# Substitutions in a minibinder against lipoprotein LppJ

The target was lipoprotein LppJ of the Mycobacteriaceae, or possibly one domain of it: MSSKSNGVSDPLTPEQSKAQVVDAAREIVQTLKLDASAVVFRRSSCNDQHEAPFRGVVRIKYPLAPSFEASGSEVEQMVQQLKSNGWGEDTDFKTHASSLAKNKVVAVFNPQAKGTVNRSIELYGECRDVTTTKDTAGTTEQIDLN

The starting design was a minibinder of 78 residues: MSEKDRKVLRVFREFEAFLEKVNQPRAAFFKKLSKAFLRGEITAADMYLYIQDAAFDYGDEGEDILAQLNEEEYLAGV

Here is the predicted structure of the unmutated complex.
């Protein structure tokens, strides 16, 4: 059996890739005292070919703010709190949503949409999982952070 | 209807058709949303966000449909 690094130095196992984002999610929920209603994990290819390398992705779901204005203010406060706890701005991740990074995990604060039932923070891990394939990536998984 | 609006509606309807195969109640909800969009009750940015929210649940297949839309085009002022 041949192993290909796909240009990745120091690969992560699929379980390490998962732990990378799950541990970051736990930190965010604890730091912000976030009332998370769900935490969902999946694996995602880092390219448009659906091939290795893969990364872990977590979505943290949390309640709506009372208004769009309140949501913006709340996110701004959460961002400042994470910055006080070692998260910094990530200039390499292309998004118009507020985003921060720590230990190579990127956290993205999705805007509140009209008519949705929750907001979310999405966490993207490093593209270092070279053994997961399109066929082995699986489906979404609920995560118990406690 | 703007080109931006036509594009998001086209992609939204593609996602709706995908949902018909895997989650009919959610597809029905998306059909209501596309009608609300046509009535001006929700924006193109809202449509993008509904696709984004749902796409996560269906892995790379769902994300491929979302990827037809440029996030910057729809969320730049949000």
């Amino acid at each position: 059996m041949s192993s290909k690094s796909n240009g990745v130095s120091d690969p992560l196992t699929p379980e390490q890739s998962k732990a990378q984002v799950v541990d970051a999610a736990r930190e965010i929920v604890q730091t912000l005292k976030l009332d998370a209603s769900a935490v969902v994990f999946r694996r995602s290819s880092c390219n448009d070919q659906h091939e290795a390398p893969f990364r872990g992705v977590v979505r943290i779901k949390y309640p709506l703010a009372p208004s769009f204005e309140a949501s913006g203010s709340e996110v701004e406060q959460m961002v400042q709190q994470l910055k006080s706890n070692g998260w910094g701005e990530d200039t390499d991740f292309k998004t118009h949503a507020s985003s921060l990074a720590k230990n190579k995990v990127v956290a993205v604060f999705n805007p509140q949409a009209k008519g949705t039932v929750n907001r979310s923070i999405e966490l993207y891990g490093e593209c270092r999982d070279v053994t997961t394939t399109k066929d082995t990536a699986g489906t979404t998984e609920q995560i118990d952070l406690n | 209807m703007s080109e931006k609006d036509r594009k998001v509606l086209r992609v939204f309807r593609e996602f709706e058709a995908f949902l018909e195969k895997v989650n009919q109640p959610r597809a029905a909800f998306f059909k209501k949303l596309s009608k609300a969009f046509l009535r001006g009750e929700i924006t193109a940015a809202d449509m993008y966000l509904y696709i984004q929210d749902a796409a996560f649940d269906y892995g790379d297949e769902g994300e491929d449909i979302l990827a037809q839309l440029n996030e910057e085009e729809y969320l730049a002022g949000v």

The site on the target included strands bearing V40, V57, E122 and the basic residues R42, R59 and K61. Loops supplied H50, T140, K94 to H96, and N110 to T116. The binder met this surface chiefly with its third helix, assisted by the fourth and fifth.

All structures and changes in binding described here were computed, and none was measured. Each variant was made from and compared with the working design, meaning the best design up to that point.

## Q52->K and G77->D

Binder Q52, in the third helix, made a backbone hydrogen bond with target R59, while G77, in the binder's tail, had no stable contact. When Q52->K and G77->D were introduced, predicted binding improved, and both were carried forward.

K52 kept the backbone bond and added a hydrogen bond to target N110. D77 remained free, and binder D60 lost its hydrogen bond to target S44. The long reach of lysine may have helped, but neither substitution was tested alone.

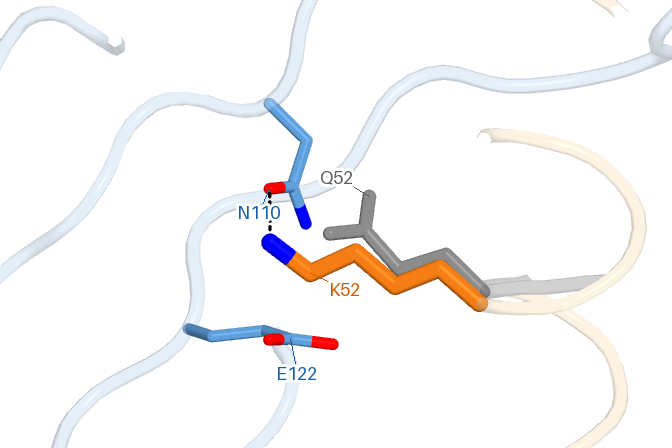
Q52->K beside target N110 and E122, with the old side chain gray, the new one orange and target residues blue. The close-ups each come from a single predicted structure, whose polar contacts are dashed; the text goes by what most predictions agree on, which may be fewer bonds.

## Y50->W and A76->M

Binder Y50, in the third helix, hydrogen-bonded to the target backbone at K114, G115 and T116 and rested against T116. A76, in the fifth helix, grazed target H96. The modelled variant seemed to bind more strongly and became the working design.

W50 kept the bond to K114 and lay across G115 and T116, while M76 still only grazed H96. Binder K52 also settled against target N110. Closer packing may have outweighed the lost hydrogen bonds, although each substitution's share was unknown.

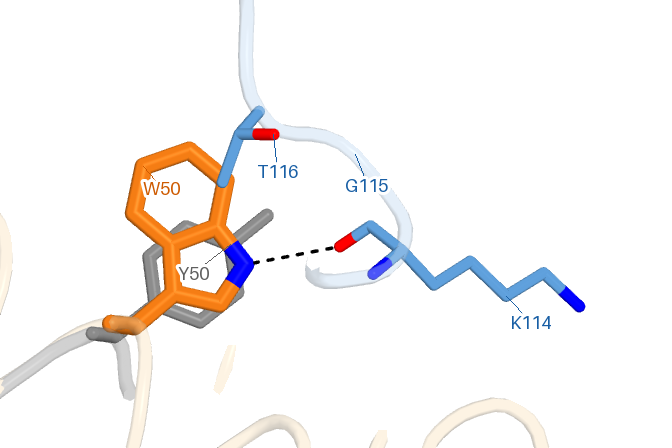
Y50->W beside target K114, G115 and T116.

## W50->T and E71->T

Threonine replaced both binder W50, which covered target G115 and T116, and E71, which hydrogen-bonded from the fifth helix to target T95. The variant was expected to show weaker binding than the working design and was set aside.

Both threonines made only marginal contact, and the binder shifted. Its F29 reached target G115 and its D57 paired with target K61, but it lost the D53 salt bridge to R59 and the hydrogen bonds from D46 to K114 and F56 to R42. Either shortened side chain could have allowed the slip.

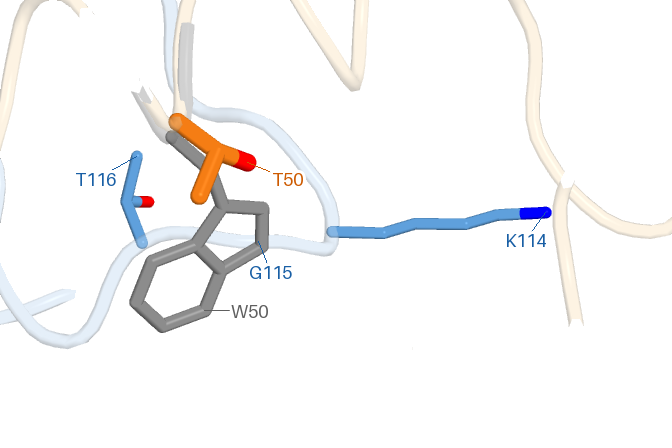
W50->T beside target K114, G115 and T116.

## F56->Q

Binder F56, in the third helix, lay against target V40, R42, V57, V58, R59 and T140 and made a backbone hydrogen bond with R42. With F56->Q, the binder was predicted to hold the target far more loosely, so phenylalanine stayed.

No reliable complex emerged. Valines and the hydrocarbon stems of arginines offer a largely nonpolar surface, which a flexible, polar glutamine probably covered poorly.

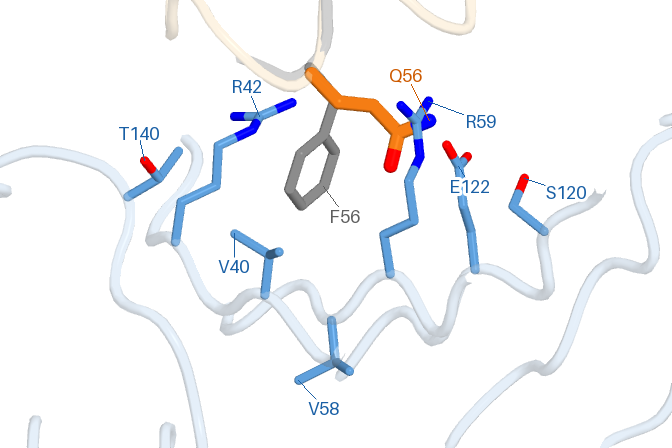
F56->Q laid onto the earlier pose, among target residues including V40, R42, V58, R59 and T140.

## E72->L and M76->W

In the binder's fifth helix, E72 leaned on target H96, and M76 brushed the same residue. The computed effect of E72->L and M76->W on binding was severely detrimental, and neither was kept.

The variant could not be placed with confidence. Removing a charge or adding a bulky ring beside this polar loop might have been responsible, but the pair alone could not separate these explanations.

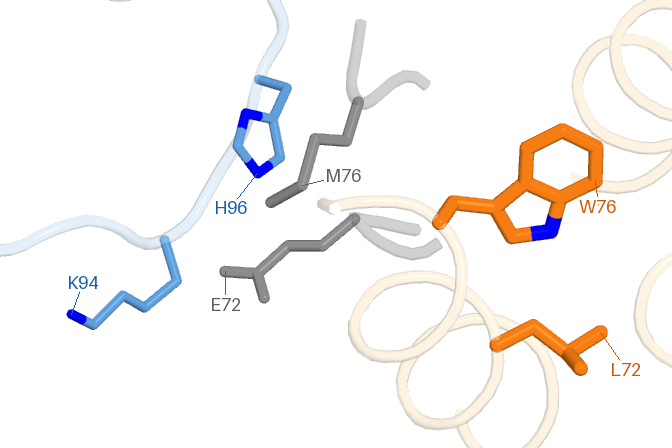
E72->L and M76->W laid onto the earlier pose, near target K94 and H96.

## K52->W

Binder K52 touched and hydrogen-bonded to target N110, besides making its backbone bond with R59. For the K52->W variant, predicted binding deteriorated, and lysine was retained.

W52 kept the backbone bond and pressed against target R59, N110 and E122, but made no hydrogen bond to N110. Binder I42, F56 and L75 lost their packing with target K114, V58 and P111, respectively. The large ring apparently gained local contact at the expense of fit elsewhere, and it also removed a positive charge near the acidic E122.

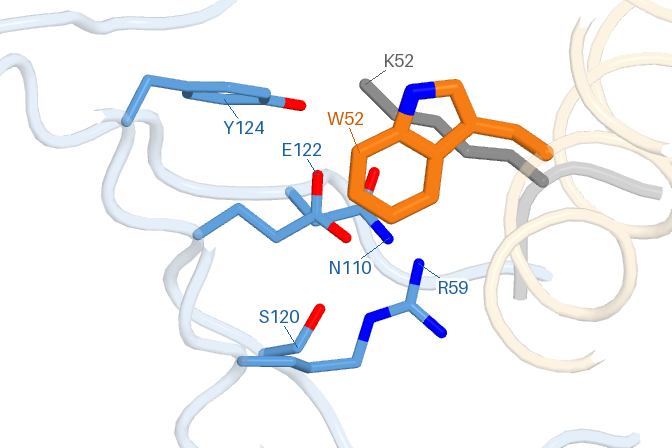
K52->W among target R59, N110, S120, E122 and Y124.

## E72->W

Binder E72 rested against the target at H96. When E72->W was introduced into the working design, modelled binding declined, and the substitution was dropped.

W72 spread over target K94, T95 and H96, so the amount of contact did not explain the result. A carboxylate may simply have suited the neighborhood of the basic K94 better.

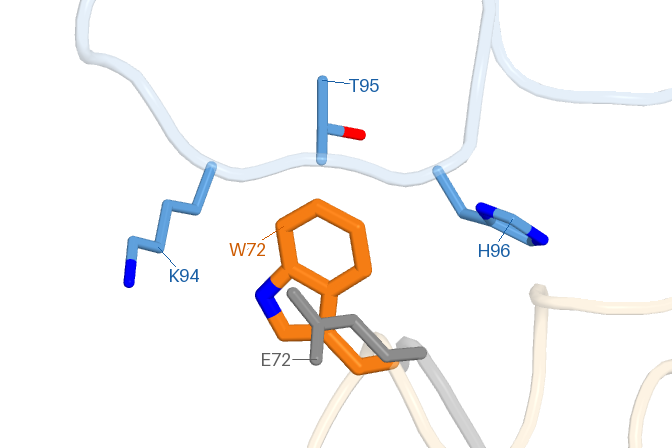
E72->W beside target K94, T95 and H96.

## D57->H

Binder D57, in the third helix, made only glancing contact with target T140. In the prediction, the D57->H variant seemed to bind much less strongly than the working design, which kept its aspartate.

There was no dependable pose, and so faint an original contact could not account for the loss. Target R59 and K61 lay nearby, so the negative charge may have contributed through longer-range attraction.

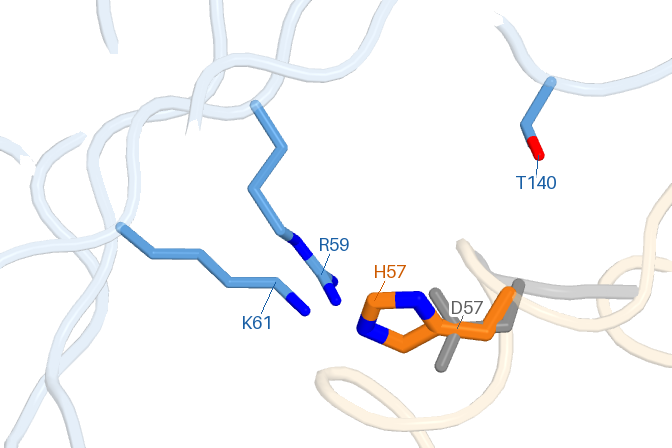
D57->H laid onto the earlier pose, near target R59, K61 and T140.

## L75->V

Binder L75, in the fifth helix, sat against target P111. The L75->V variant was expected to show binding on par with the working design, and leucine stayed.

V75 still met P111 and added packing and a backbone hydrogen bond with target H96. Either aliphatic side chain appeared adequate for covering the proline ring.

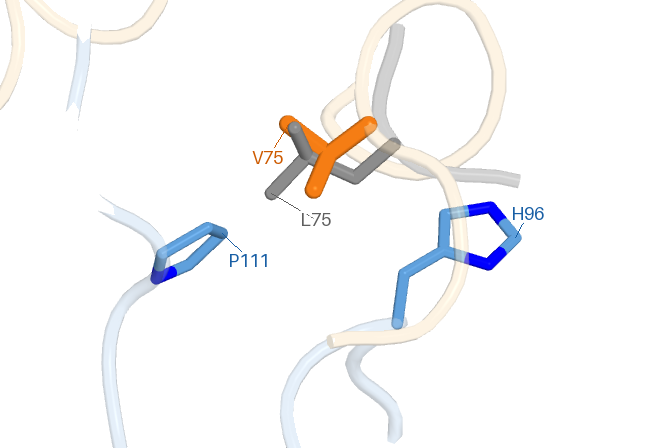
L75->V beside target H96 and P111.

## F56->L

Leucine replaced the ring of binder F56 on the target patch around V40, V57 and R59. This variant was predicted to bind far more loosely and was discarded.

As with glutamine, no trustworthy pose was found. Nonpolar character alone thus seemed insufficient, and the patch probably required the breadth and flatness of an aromatic ring.

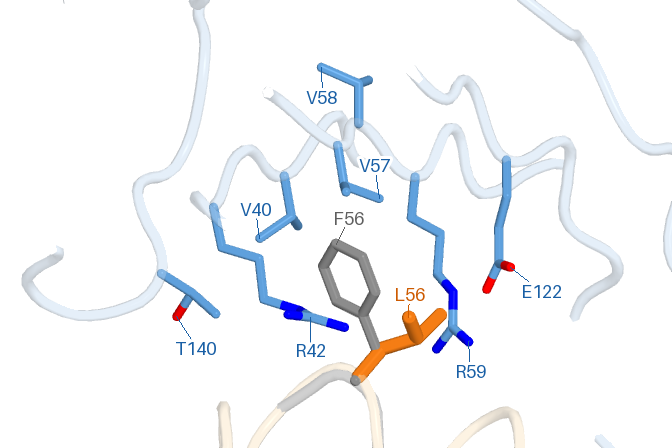
F56->L laid onto the earlier pose, among target residues including V40, R42, V57 and R59.

## L49->K and E71->D

Binder L49, in the third helix, nestled against target P111 and A113, while binder E71 hydrogen-bonded to target T95. The effect of L49->K and E71->D on predicted binding was strongly detrimental, and the working design was unchanged.

The bound arrangement was too uncertain to interpret. Lysine brought charge to a nonpolar contact and aspartate shortened the reach toward T95, so either could have contributed.

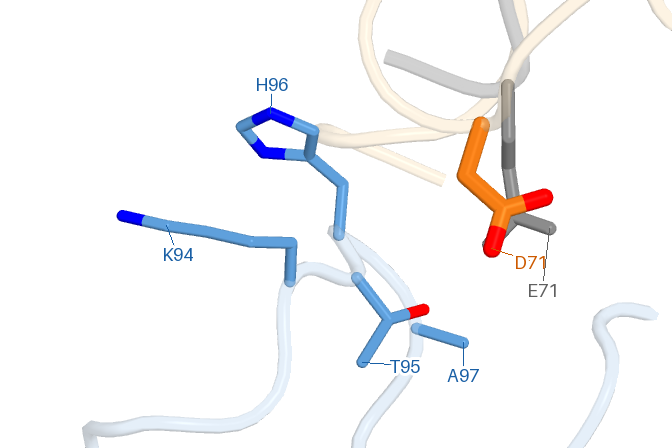
E71->D laid onto the earlier pose, near target K94, T95, H96 and A97.

## E72->L

Binder E72, which lay against target H96, was next changed to leucine on its own. For this variant, computed binding deteriorated sharply, and glutamate was retained.

L72 had no lasting contact, and its neighbor E73 engaged target T95. Farther away, binder I42 and D46 lost packing with target K114, as did K52 with N110. Together with the tryptophan result, this suggested that glutamate helped to seat the binder. E72->L could also have sufficed for the earlier loss in combination with M76->W.

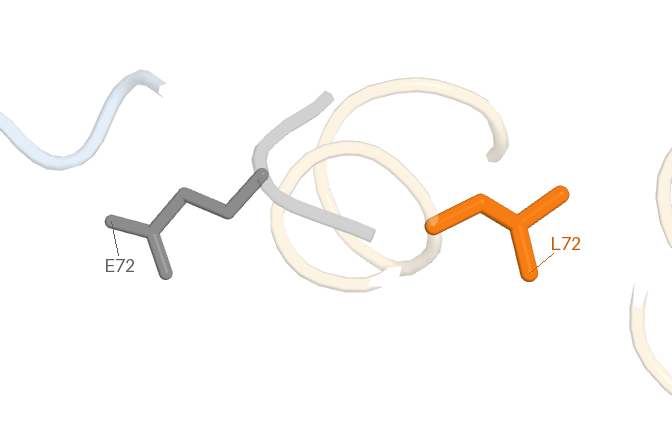
E72->L with the old binder laid onto the new pose and no target residue close enough to be drawn.

## L49->K

Binder L49, the partner of target P111 and A113, became lysine while E71 was left intact. When L49->K alone was introduced, predicted binding declined steeply, so leucine remained.

Again the binder could not be positioned reliably, showing that the loss did not require E71->D. The likely cost was burying a charge against proline and alanine, whose side chains cannot compensate for lost water.

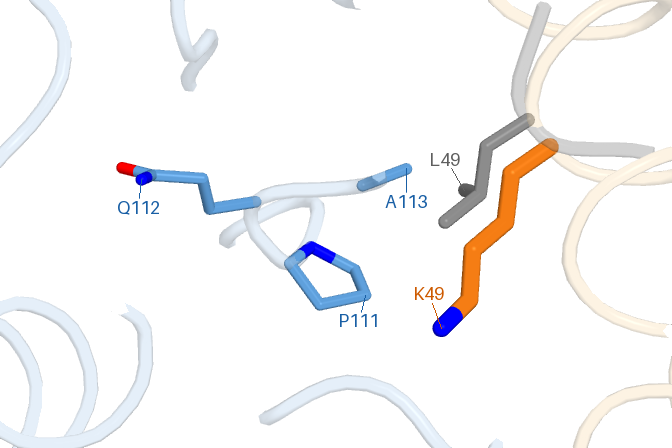
L49->K beside target P111, Q112 and A113.

## E63->S and E72->H

Binder E63, in the fourth helix, lay along target R42 and formed a salt bridge with it, while binder E72 touched target H96. The modelled variant seemed to bind less strongly than the working design and was not adopted.

S63 had no steady partner, H72 rested on target T95, and binder D60 also lost its salt bridge to R42. Weaker charge pairing was a plausible cause, although replacing E72 had been unfavorable by itself.

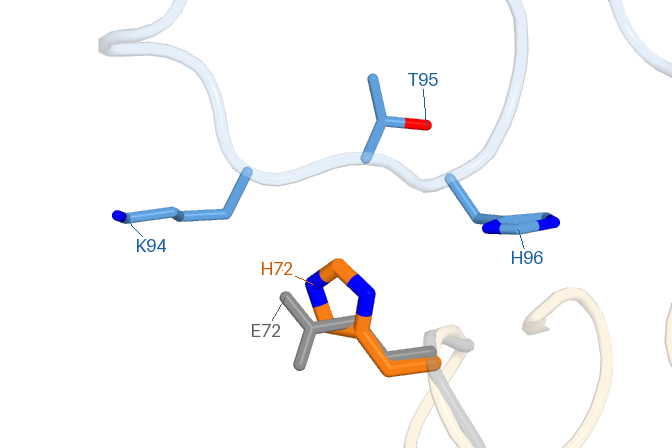
E72->H beside target K94, T95 and H96.

## W50->V

Binder W50 hydrogen-bonded to the backbone of target K114 and covered G115 and T116. The W50->V variant was expected to show stronger binding and became the working design.

V50 touched only G115, but binder F29 and L33 now joined it there, and D53 met target T116. In exchange, binder E41 lost its backbone bond with K114, and F56 lost its backbone bond with R42 and its packing on V58. A smaller side chain probably let the second helix approach the loop. Threonine is similar in size but polar, and it had been tested only alongside E71->T.

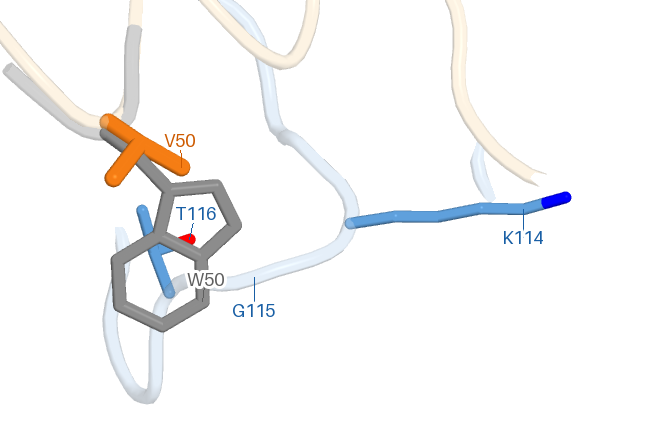
W50->V beside target K114, G115 and T116.

## F29->Y

Binder F29, in the second helix, now rested on target G115. With F29->Y, the binder was predicted to hold the target more tightly, and the substitution was carried forward.

Y29 hydrogen-bonded to the backbone of G115. Glycine leaves its backbone accessible, and the added hydroxyl presumably took advantage of this from a ring already in position.

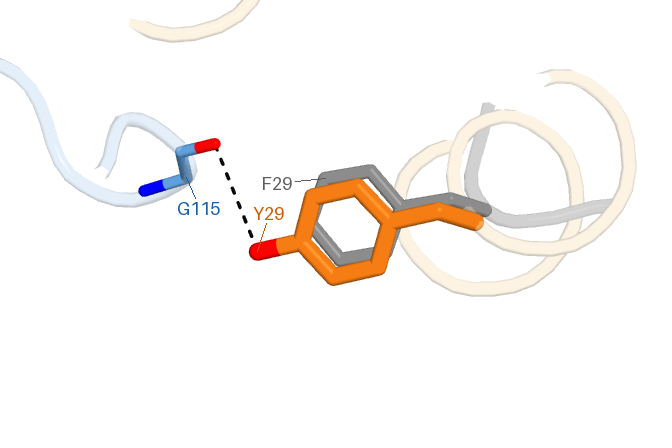
F29->Y beside target G115.

## E41->D and D57->I

Binder E41, in a loop, scarcely reached target K114, and binder D57 now lightly touched target K61. The computed effect of E41->D and D57->I on binding was detrimental, and neither was kept.

D41 still only skimmed K114, and I57 skimmed target T140, so the contacts explained little. Losing the charge at position 57 would fit the histidine result, but a contribution from E41->D could not be excluded.

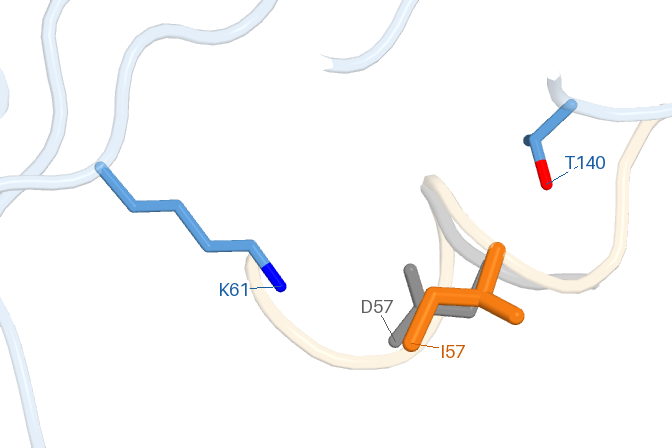
D57->I near target K61 and T140.

## The final design and what the target favored

The best design carried F29->Y, Y50->V, Q52->K, A76->M and G77->D: MSEKDRKVLRVFREFEAFLEKVNQPRAAYFKKLSKAFLRGEITAADMYLVIKDAAFDYGDEGEDILAQLNEEEYLMDV

Its predicted binding was far better than that of the starting design, and its interface was modelled with confidence. Here binder K52 also formed a salt bridge with target E122, M76 rested on target H96, and V78 lay against target F68 and P111.

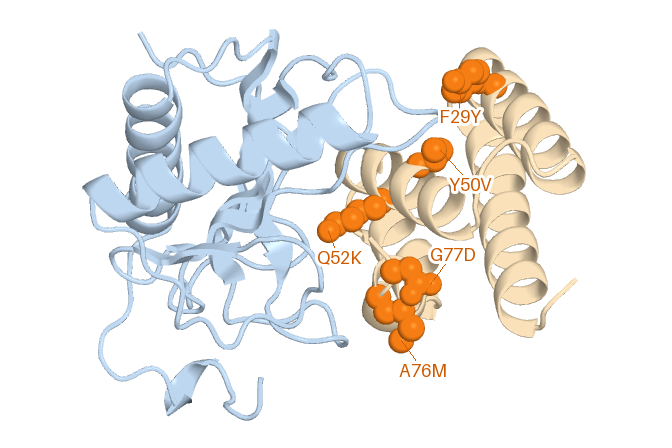
The final complex, with the target pale blue, the binder pale orange and side chains that differ from the start as orange spheres.

The predictions favored a binder anchored by its third helix, with phenylalanine at 56 on the target's strands and nonpolar leucine at 49 against target P111 and A113. Around target G115, they preferred a compact valine at binder position 50 and a tyrosine at 29 that could bond to the backbone. Lysine suited position 52, opposite target N110 and E122, while position 75 accepted leucine or valine.

Acidic binder residues complemented the basic site, with D53 pairing with target R59 and D60 with R42, while D46, D64 and E71 hydrogen-bonded to the target's loops. The predictions also favored keeping binder D57 and E72, despite their sparse contacts. They argued against replacing those acids, putting lysine at 49, crowding position 52 with tryptophan, or giving up the aromatic ring at 56.